Designing a nanobody against a scorpion receptor

The starting design is a nanobody modelled with its three binding loops against the strands and adjoining loops of fibroblast growth factor receptor 1-A-like from Centruroides. The target chain shown may be a single domain.

Target: MQLKYLIRWTTLTTLFVLVASSNDVPKVEPFNFQRRVPIGEKTIATCLVVSSNGPLTFKWLKDGETMTENTNIRIKQEKDYSFMVIEHAVTDDQGNYTCVVTNNFGSDSYTAQLLVEGLV

Starting nanobody: QVQLQESGGGLVQPGGSLRLSCIASGRTLSILSMGWFRQVPGKERTFVSGIFLPIDDTYYVNSVKGRFTISRDRAKNTVYLQMNSLKPEDTAVYYCAAGHGYNSWRYWGQGTQVTVSS

Predicted complex (target, then binder):
């Protein structure tokens, strides 16, 4: 069997699978914070997948690092979405927040910037 | 596609009350916020009140705090705005709004007129 025919047949099969897999990969709806969040105010980021293909896993990152819950930051997960609540925004909450969503077929992510105003 | 239909507007005297209703229909499973805006002719729509449905978190513009209450029916895609102690400056067309995230507004109703006058 010539390697050229094997590669072409594999490529056609791979293309078909990739097209089917890209339709099955979760798609995160874009989200944003309020333009500027005043110090002390609540804000919530919502990571939604409108069409889900099996169980979803959600992960939140701040500036590339996995987020940890505390008394001010709470993360909730439901079937098709996750949300992260910042109860009272402080300047250290400023940064880039990424939601990563994974199913058996792949992952998608979206990043939004939180800006916190110093005014009271 | 989501459709929003307001009802409950009308004419009321200063100090009176009205209750607005908004029924959402269509592809509502991904609606996570609902709320109310209002518009005086010649001006931009301004935020009045919102509710983040997953946790029933409610929030208001300062000028209506203590007078207006947003709520929703647990079994339905319906939100309400109870408006008490109405003032002439509350006169506006009130629009229901909905969206896919916190404080996010993508779908809009046609509006219901609220007039506060003697």
């Amino acid at each position: 069997m010539q390697l050229k025919y094997l590669i072409r047949w594999t490529t056609l099969t791979t293309l078909f699978v990739l097209v089917a897999s890209s339709n099955d990969v979760p798609k995160v709806e874009p989200f944003n914070f309020q333009r500027r969040v005043p110090i002390g105010e609540k804000t919530i980021a919502t990571c939604l997948v409108v069409s889900s293909n099996g169980p979803l896993t959600f992960k939140w990152l701040k500036d590339g690092e996995t987020m940890t819950e505390n008394t001010n930051i709470r993360i909730k997960q439901e079937k098709d979405y996750s949300f992260m609540v910042i109860e009272h925004a402080v300047t250290d909450d400023q940064g880039n927040y990424t939601c990563v969503v994974t199913n058996n077929f792949g992952s998608d992510s979206y990043t939004a910037q939180l800006l916190v105003e110093g005014l009271v | 596609q989501v459709q929003l239909q307001e009802s409950g507007g009308g004419l009321v005297q200063p100090g009176g009350s009205l209750r607005l209703s908004c029924i959402a229909s269509g592809r509502t499973l991904s609606i996570l916020s609902m709320g109310w805006f209002r518009q005086v002719p010649g001006k931009e729509r301004t935020f009045v009140s919102g509710i983040f449905l997953p946790i029933d978190d409610t929030y208001y513009v300062n000028s209506v705090k203590g007078r207006f209450t947003i709520s929703r029916d647990r079994a339905k895609n319906t939100v309400y705005l109870q408006m008490n102690s109405l003032k002439p400056e509350d006169t506006a067309v009130y629009y229901c709004a909905a969206g896919h995230g916190y404080n996010s507004w993508r779908y809009w109703g046609q509006g219901t007129q609220v007039t506060v006058s003697s």

Numbering runs sequentially along each chain, following no antibody scheme. In CDR1, L32 rests on target Y81. In CDR2, F52, P54 and I55 gather around target F83, with F52 also reaching target I44 and P54 reaching target Y81, while D57 forms a salt bridge with target K42. In CDR3, H100 lies against target L48, and Y102 meets target I44 and makes a backbone hydrogen bond to target T46.

All structures and outcomes here are predictions, with no measured affinity behind them. Each mutant is built on the running best, initially this design, and compared with it.

What does F52->W do in CDR2?

Prediction: The mutant ranks far worse. Phenylalanine sits against target I44 and F83, but with tryptophan the nanobody has no reliable placement. The larger ring may not fit there.

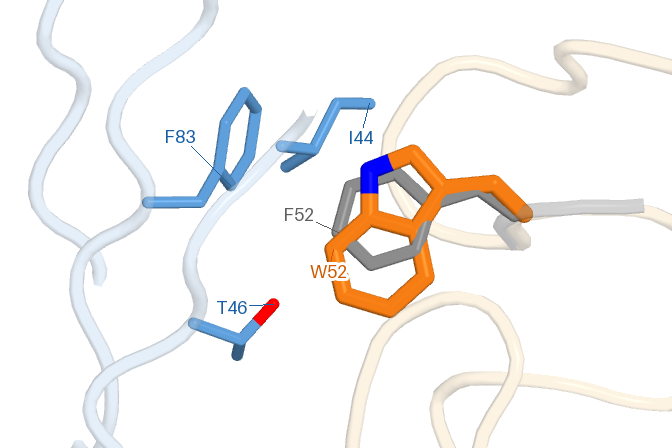
F52->W is shown with the old side chain gray, the new one orange, and target I44, T46 and F83 blue. In every panel, a dashed line is a polar contact in that particular model; the description keeps to bonds found in a majority of the models.

How do D57->L in CDR2 and Y102->A in CDR3 fare together?

Prediction: Computed binding goes down. L57 gives up the salt bridge but lies against target K42 and I44, and binder N103 gains a hydrogen bond to the backbone of target N32. A102 only grazes target I44 and T46. Losing the tyrosine's contacts is a plausible cost, though the two effects cannot be separated.

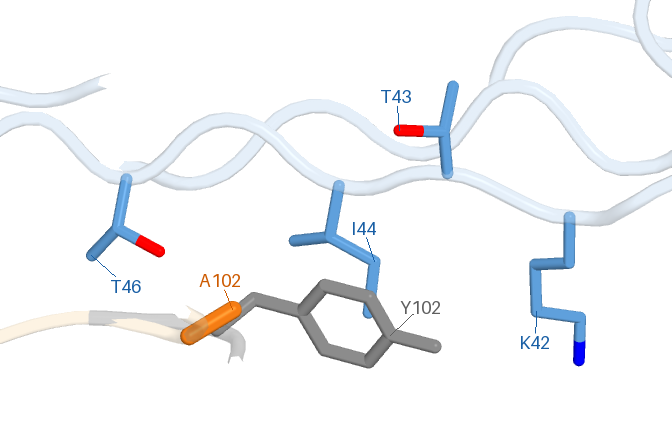
Y102->A is shown beside target K42, T43, I44 and T46.

What follows from S30->A in CDR1?

Prediction: The ranking holds about level, and the running best stays. Serine skims target L48 and V50, whereas alanine settles against L48, apparently too small a contact to matter.

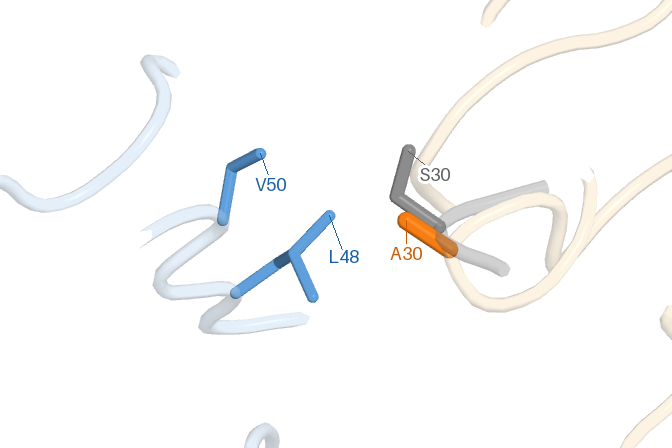
S30->A appears with target L48 and V50.

What if S30->T, L32->F, D57->G and Y102->N change all three loops?

Prediction: Computed binding goes down sharply. No dependable arrangement emerges to show new contacts. The mutations remove the charge paired with target K42 and alter the side chains on target Y81 and I44, any of which could contribute.

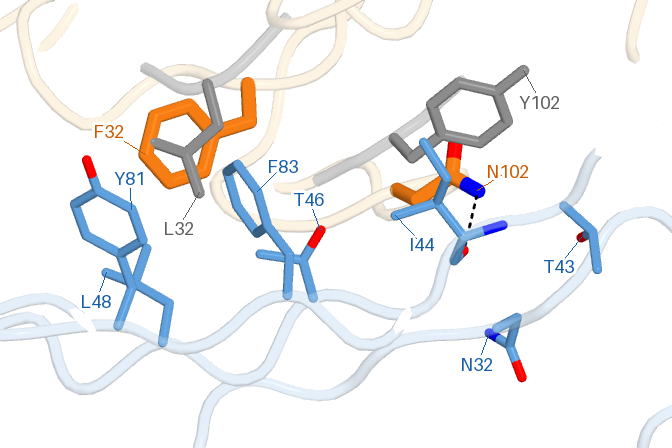
Y102->N and L32->F are shown with target residues including I44, T46 and Y81.

How does the design respond to F52->E and P54->M in CDR2, with G101->L and N103->Y in CDR3?

Prediction: It ranks far worse and cannot be placed with confidence. Putting a charge where F52 meets hydrophobic target I44 and F83 is one suspect. Losing the rigid proline, or enlarging CDR3 residues that only brush target T46 and Q34, may also hurt.

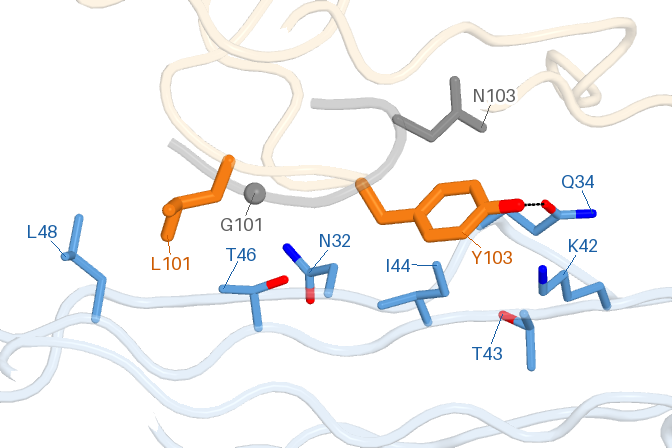
N103->Y and G101->L appear with target residues including N32, Q34 and T46.

What about G101->R alone?

Prediction: Computed binding goes down. Where glycine hardly reaches target T46, arginine hydrogen-bonds to the backbone of target E29, P30 and T46 and leans on target F31, T46 and L48. However, binder H100 loses target L48. That loss, reduced loop flexibility or the cost of burying a charge may outweigh the added contacts.

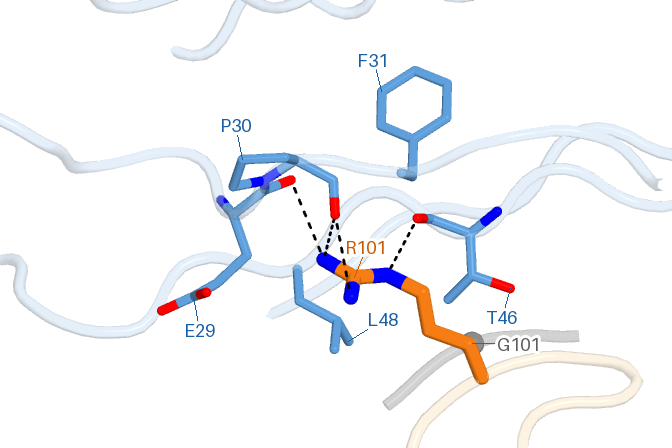
G101->R is shown among target E29, P30, F31, T46 and L48.

Where do F52->S, I55->V and D57->Y in CDR2, plus Y102->F, leave the design?

Prediction: It ranks far worse, and the nanobody shifts. S52 scarcely meets target I44, V55 lies on target Y81 and F83, Y57 on target K42 and I44, and F102 moves to target N32 and Q34. CDR1 finds new contacts, but L32, P54 and H100 lose target Y81, F83 and L48, respectively. Removing the F52 ring may unseat the interface, though this mutant does not isolate it.

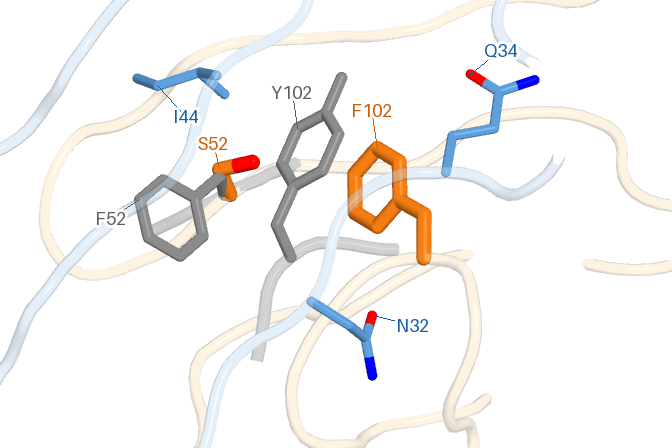
Y102->F and F52->S are shown near target N32, Q34 and I44, with the old binder laid onto the new pose.

What comes of pairing P54->A with Y102->F?

Prediction: Computed binding goes far down, leaving no trustworthy pose. Alanine removes the proline ring that meets target Y81 and F83 and may loosen CDR2. Phenylalanine removes only a hydroxyl from the residue on target I44, but could share the blame.

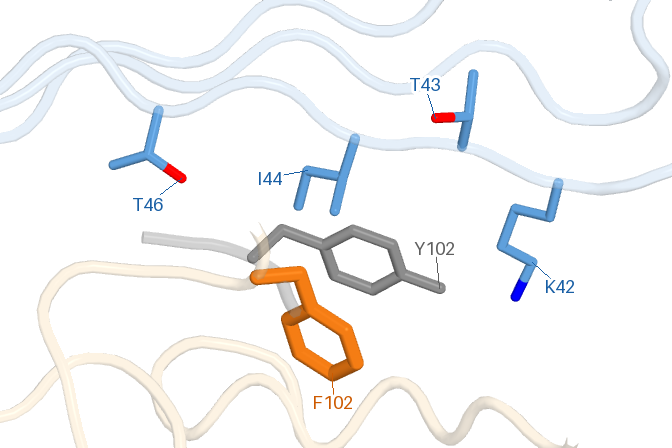
Y102->F appears beside target K42, T43, I44 and T46.

What does D57->Y do by itself?

Prediction: The mutant ranks better and becomes the running best. Tyrosine loses the salt bridge yet stays against target K42, perhaps because a broad ring suits the lysine's long hydrocarbon stem. The same mutation appeared alongside F52->S, so a poorly ranked combination can hide a useful change.

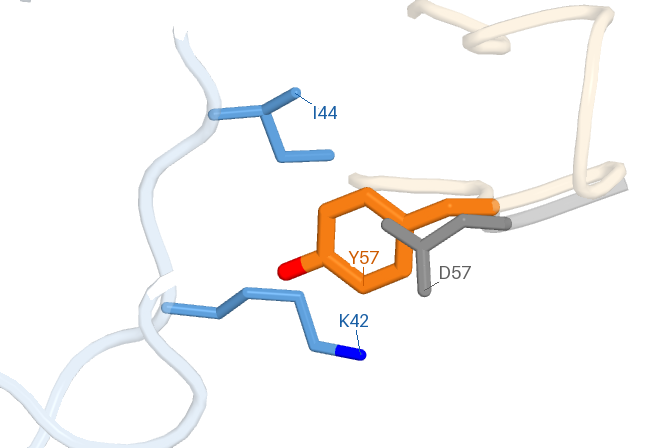
D57->Y is shown with target K42 and I44.

With Y57 in place, how do Y102->L and N103->V fare in CDR3?

Prediction: Computed binding goes up, and both are carried forward. L102 loses the backbone hydrogen bond to target T46 but spans target Q34, T43 and I44. V103 nestles against target N32 and Q34, where asparagine made little contact. Binder H100 now hydrogen-bonds with target T46 and the backbone of target P30, and Y57 reaches target I44, although P54 leaves target Y81. These compact hydrophobic side chains may help CDR3 seat more closely.

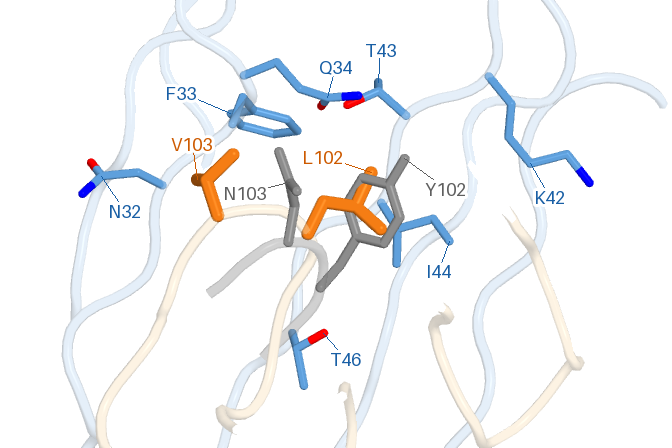
Y102->L and N103->V appear with target residues including N32, Q34, T43 and I44.

What happens with F52->W plus L102->P, V103->P and R106->Q in CDR3?

Prediction: This mutant ranks far worse, with no convincing placement. Tryptophan already fared badly alone, and consecutive prolines could distort the stretch facing target N32, Q34 and I44. R106 only skirts target E29 and P30 beforehand, so its part is unclear.

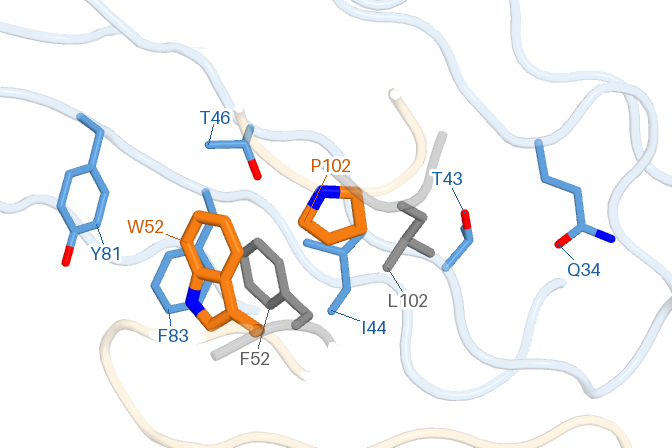
F52->W and L102->P are shown with target residues including Q34, I44 and F83.

How does L29->R in CDR1 affect the design?

Prediction: Computed binding is essentially unchanged, and the mutation is not kept. Neither side chain holds a steady contact with the target, which probably explains the indifference.

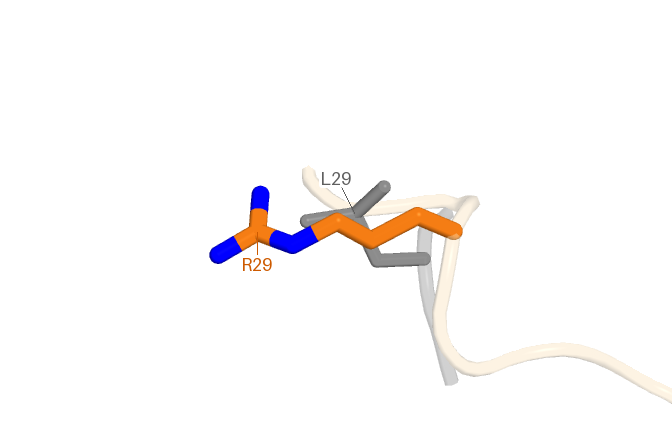
L29->R is shown with no target residue near enough to draw.

What results from P54->F together with L102->Y?

Prediction: The pair ranks worse. F54 extends beyond target F83 to I44, T46 and Y81. Y102 adds target F33 and hydrogen bonds to target Q34 and the I44 backbone. Meanwhile F52 loses target F83, H100 no longer rests on target T46, and V103 leaves target Q34. The larger rings may gain their contacts at their neighbours' expense.

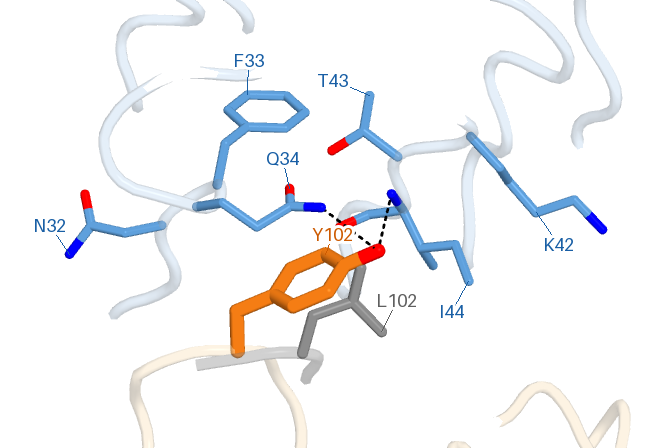
L102->Y appears with target residues including F33, Q34, T43 and I44.

What is the effect of H100->N and V103->L in CDR3?

Prediction: Computed binding goes down steeply. N100 keeps target L48 and the backbone hydrogen bond to target T46, but loses histidine's packing there and its bond to the target P30 backbone. L103 keeps target Q34 but loses N32. Binder L102 also lets go of target Q34, while L32 gains target T46. CDR3 seems sensitive to side-chain shape, though either mutation could be responsible.

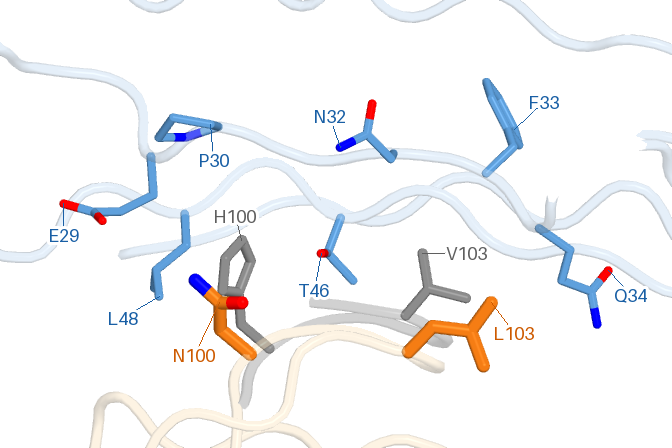
H100->N and V103->L are shown with target residues including P30, N32, Q34, T46 and L48.

How do L29->R, S30->F and L32->I in CDR1 fare with L102->Q?

Prediction: They rank better, giving a new running best. R29 now forms a salt bridge with target D80, despite the like charge of target K79 nearby. F30 covers target L48, V50 and D80, far more than serine did, and I32 adds target T46 and L48 to Y81. Q102 keeps target Q34 and trades its other packing for a hydrogen bond to the target I44 backbone. P54 regains target Y81 and V103 adds target F33, while H100 loses target P30 and T46. Broader CDR1 contact may explain the gain, but no single mutation can claim it, and L29->R alone was neutral.

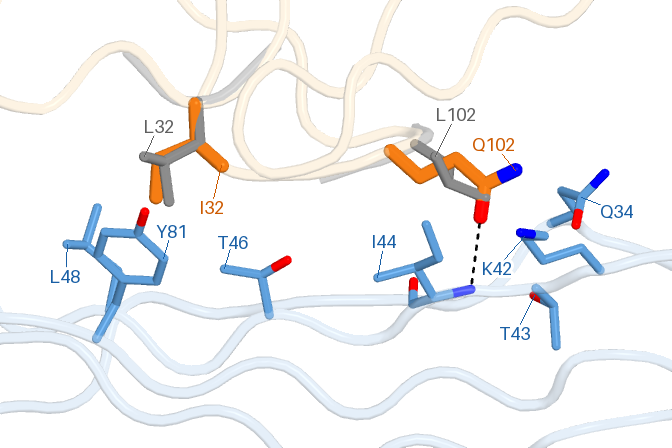
L102->Q and L32->I appear with target residues including Q34, I44, T46, L48 and Y81.

What do Y57->L and R106->N do together?

Prediction: The mutant ranks far worse. L57 retains target K42 but loses I44, and the shorter N106 lacks the hydrogen bond that R106 makes to the target P30 backbone in the running best. Binder I32 also loses target L48, though Q102 gains packing against target I44. Either lost reach or the lost ring could account for the drop.

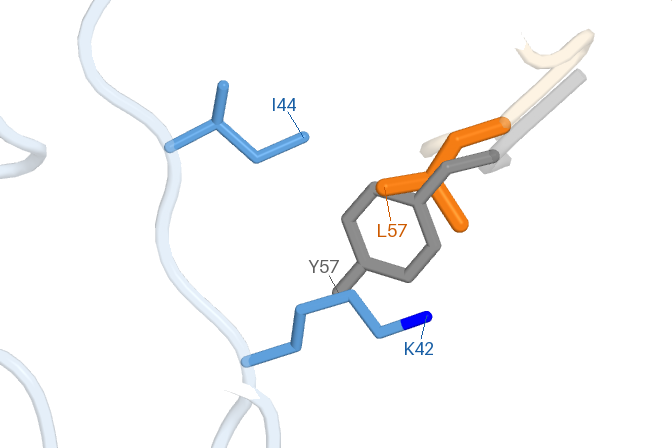
Y57->L is shown beside target K42 and I44.

The overall best carries L29->R, S30->F, L32->I, D57->Y, Y102->Q and N103->V. It ranks far better than the start, and its interface is predicted with confidence.

Final nanobody: QVQLQESGGGLVQPGGSLRLSCIASGRTRFIISMGWFRQVPGKERTFVSGIFLPIDYTYYVNSVKGRFTISRDRAKNTVYLQMNSLKPEDTAVYYCAAGHGQVSWRYWGQGTQVTVSS

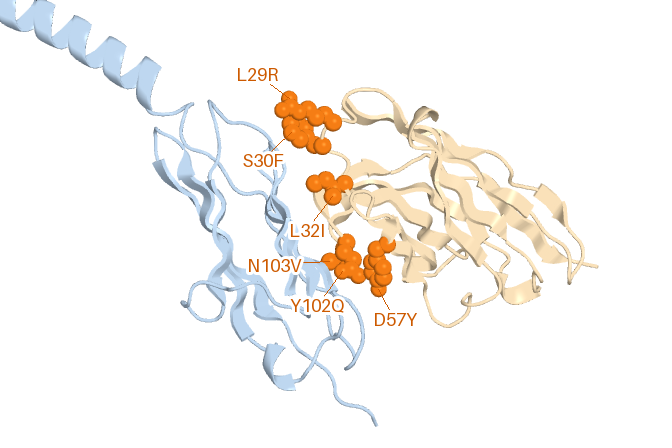
The whole final complex shows the target in pale blue and the binder in pale orange, with side chains that differ from the start as orange spheres.

The predictions favor a hydrophobic CDR2 core of F52, P54 and I55 over target I44, Y81 and F83, with tyrosine in place of aspartate at binder position 57 beside target K42. In CDR1, they favor a combination: aromatic F30 and branched I32 around target L48, with R29 near target D80. In CDR3, they favor H100 on target L48, leucine or glutamine at 102 by target Q34 and I44, compact V103 against the target loop from N32 to Q34, and a long R106 reaching the target P30 backbone.

They argue against tryptophan at binder position 52 and arginine at 101. Other replacements of F52, changes to P54, H100 or R106, and prolines in CDR3 also look risky, though these appear only in combinations. Above all, the predictions favor new contacts that leave the CDR2 core seated on target F83.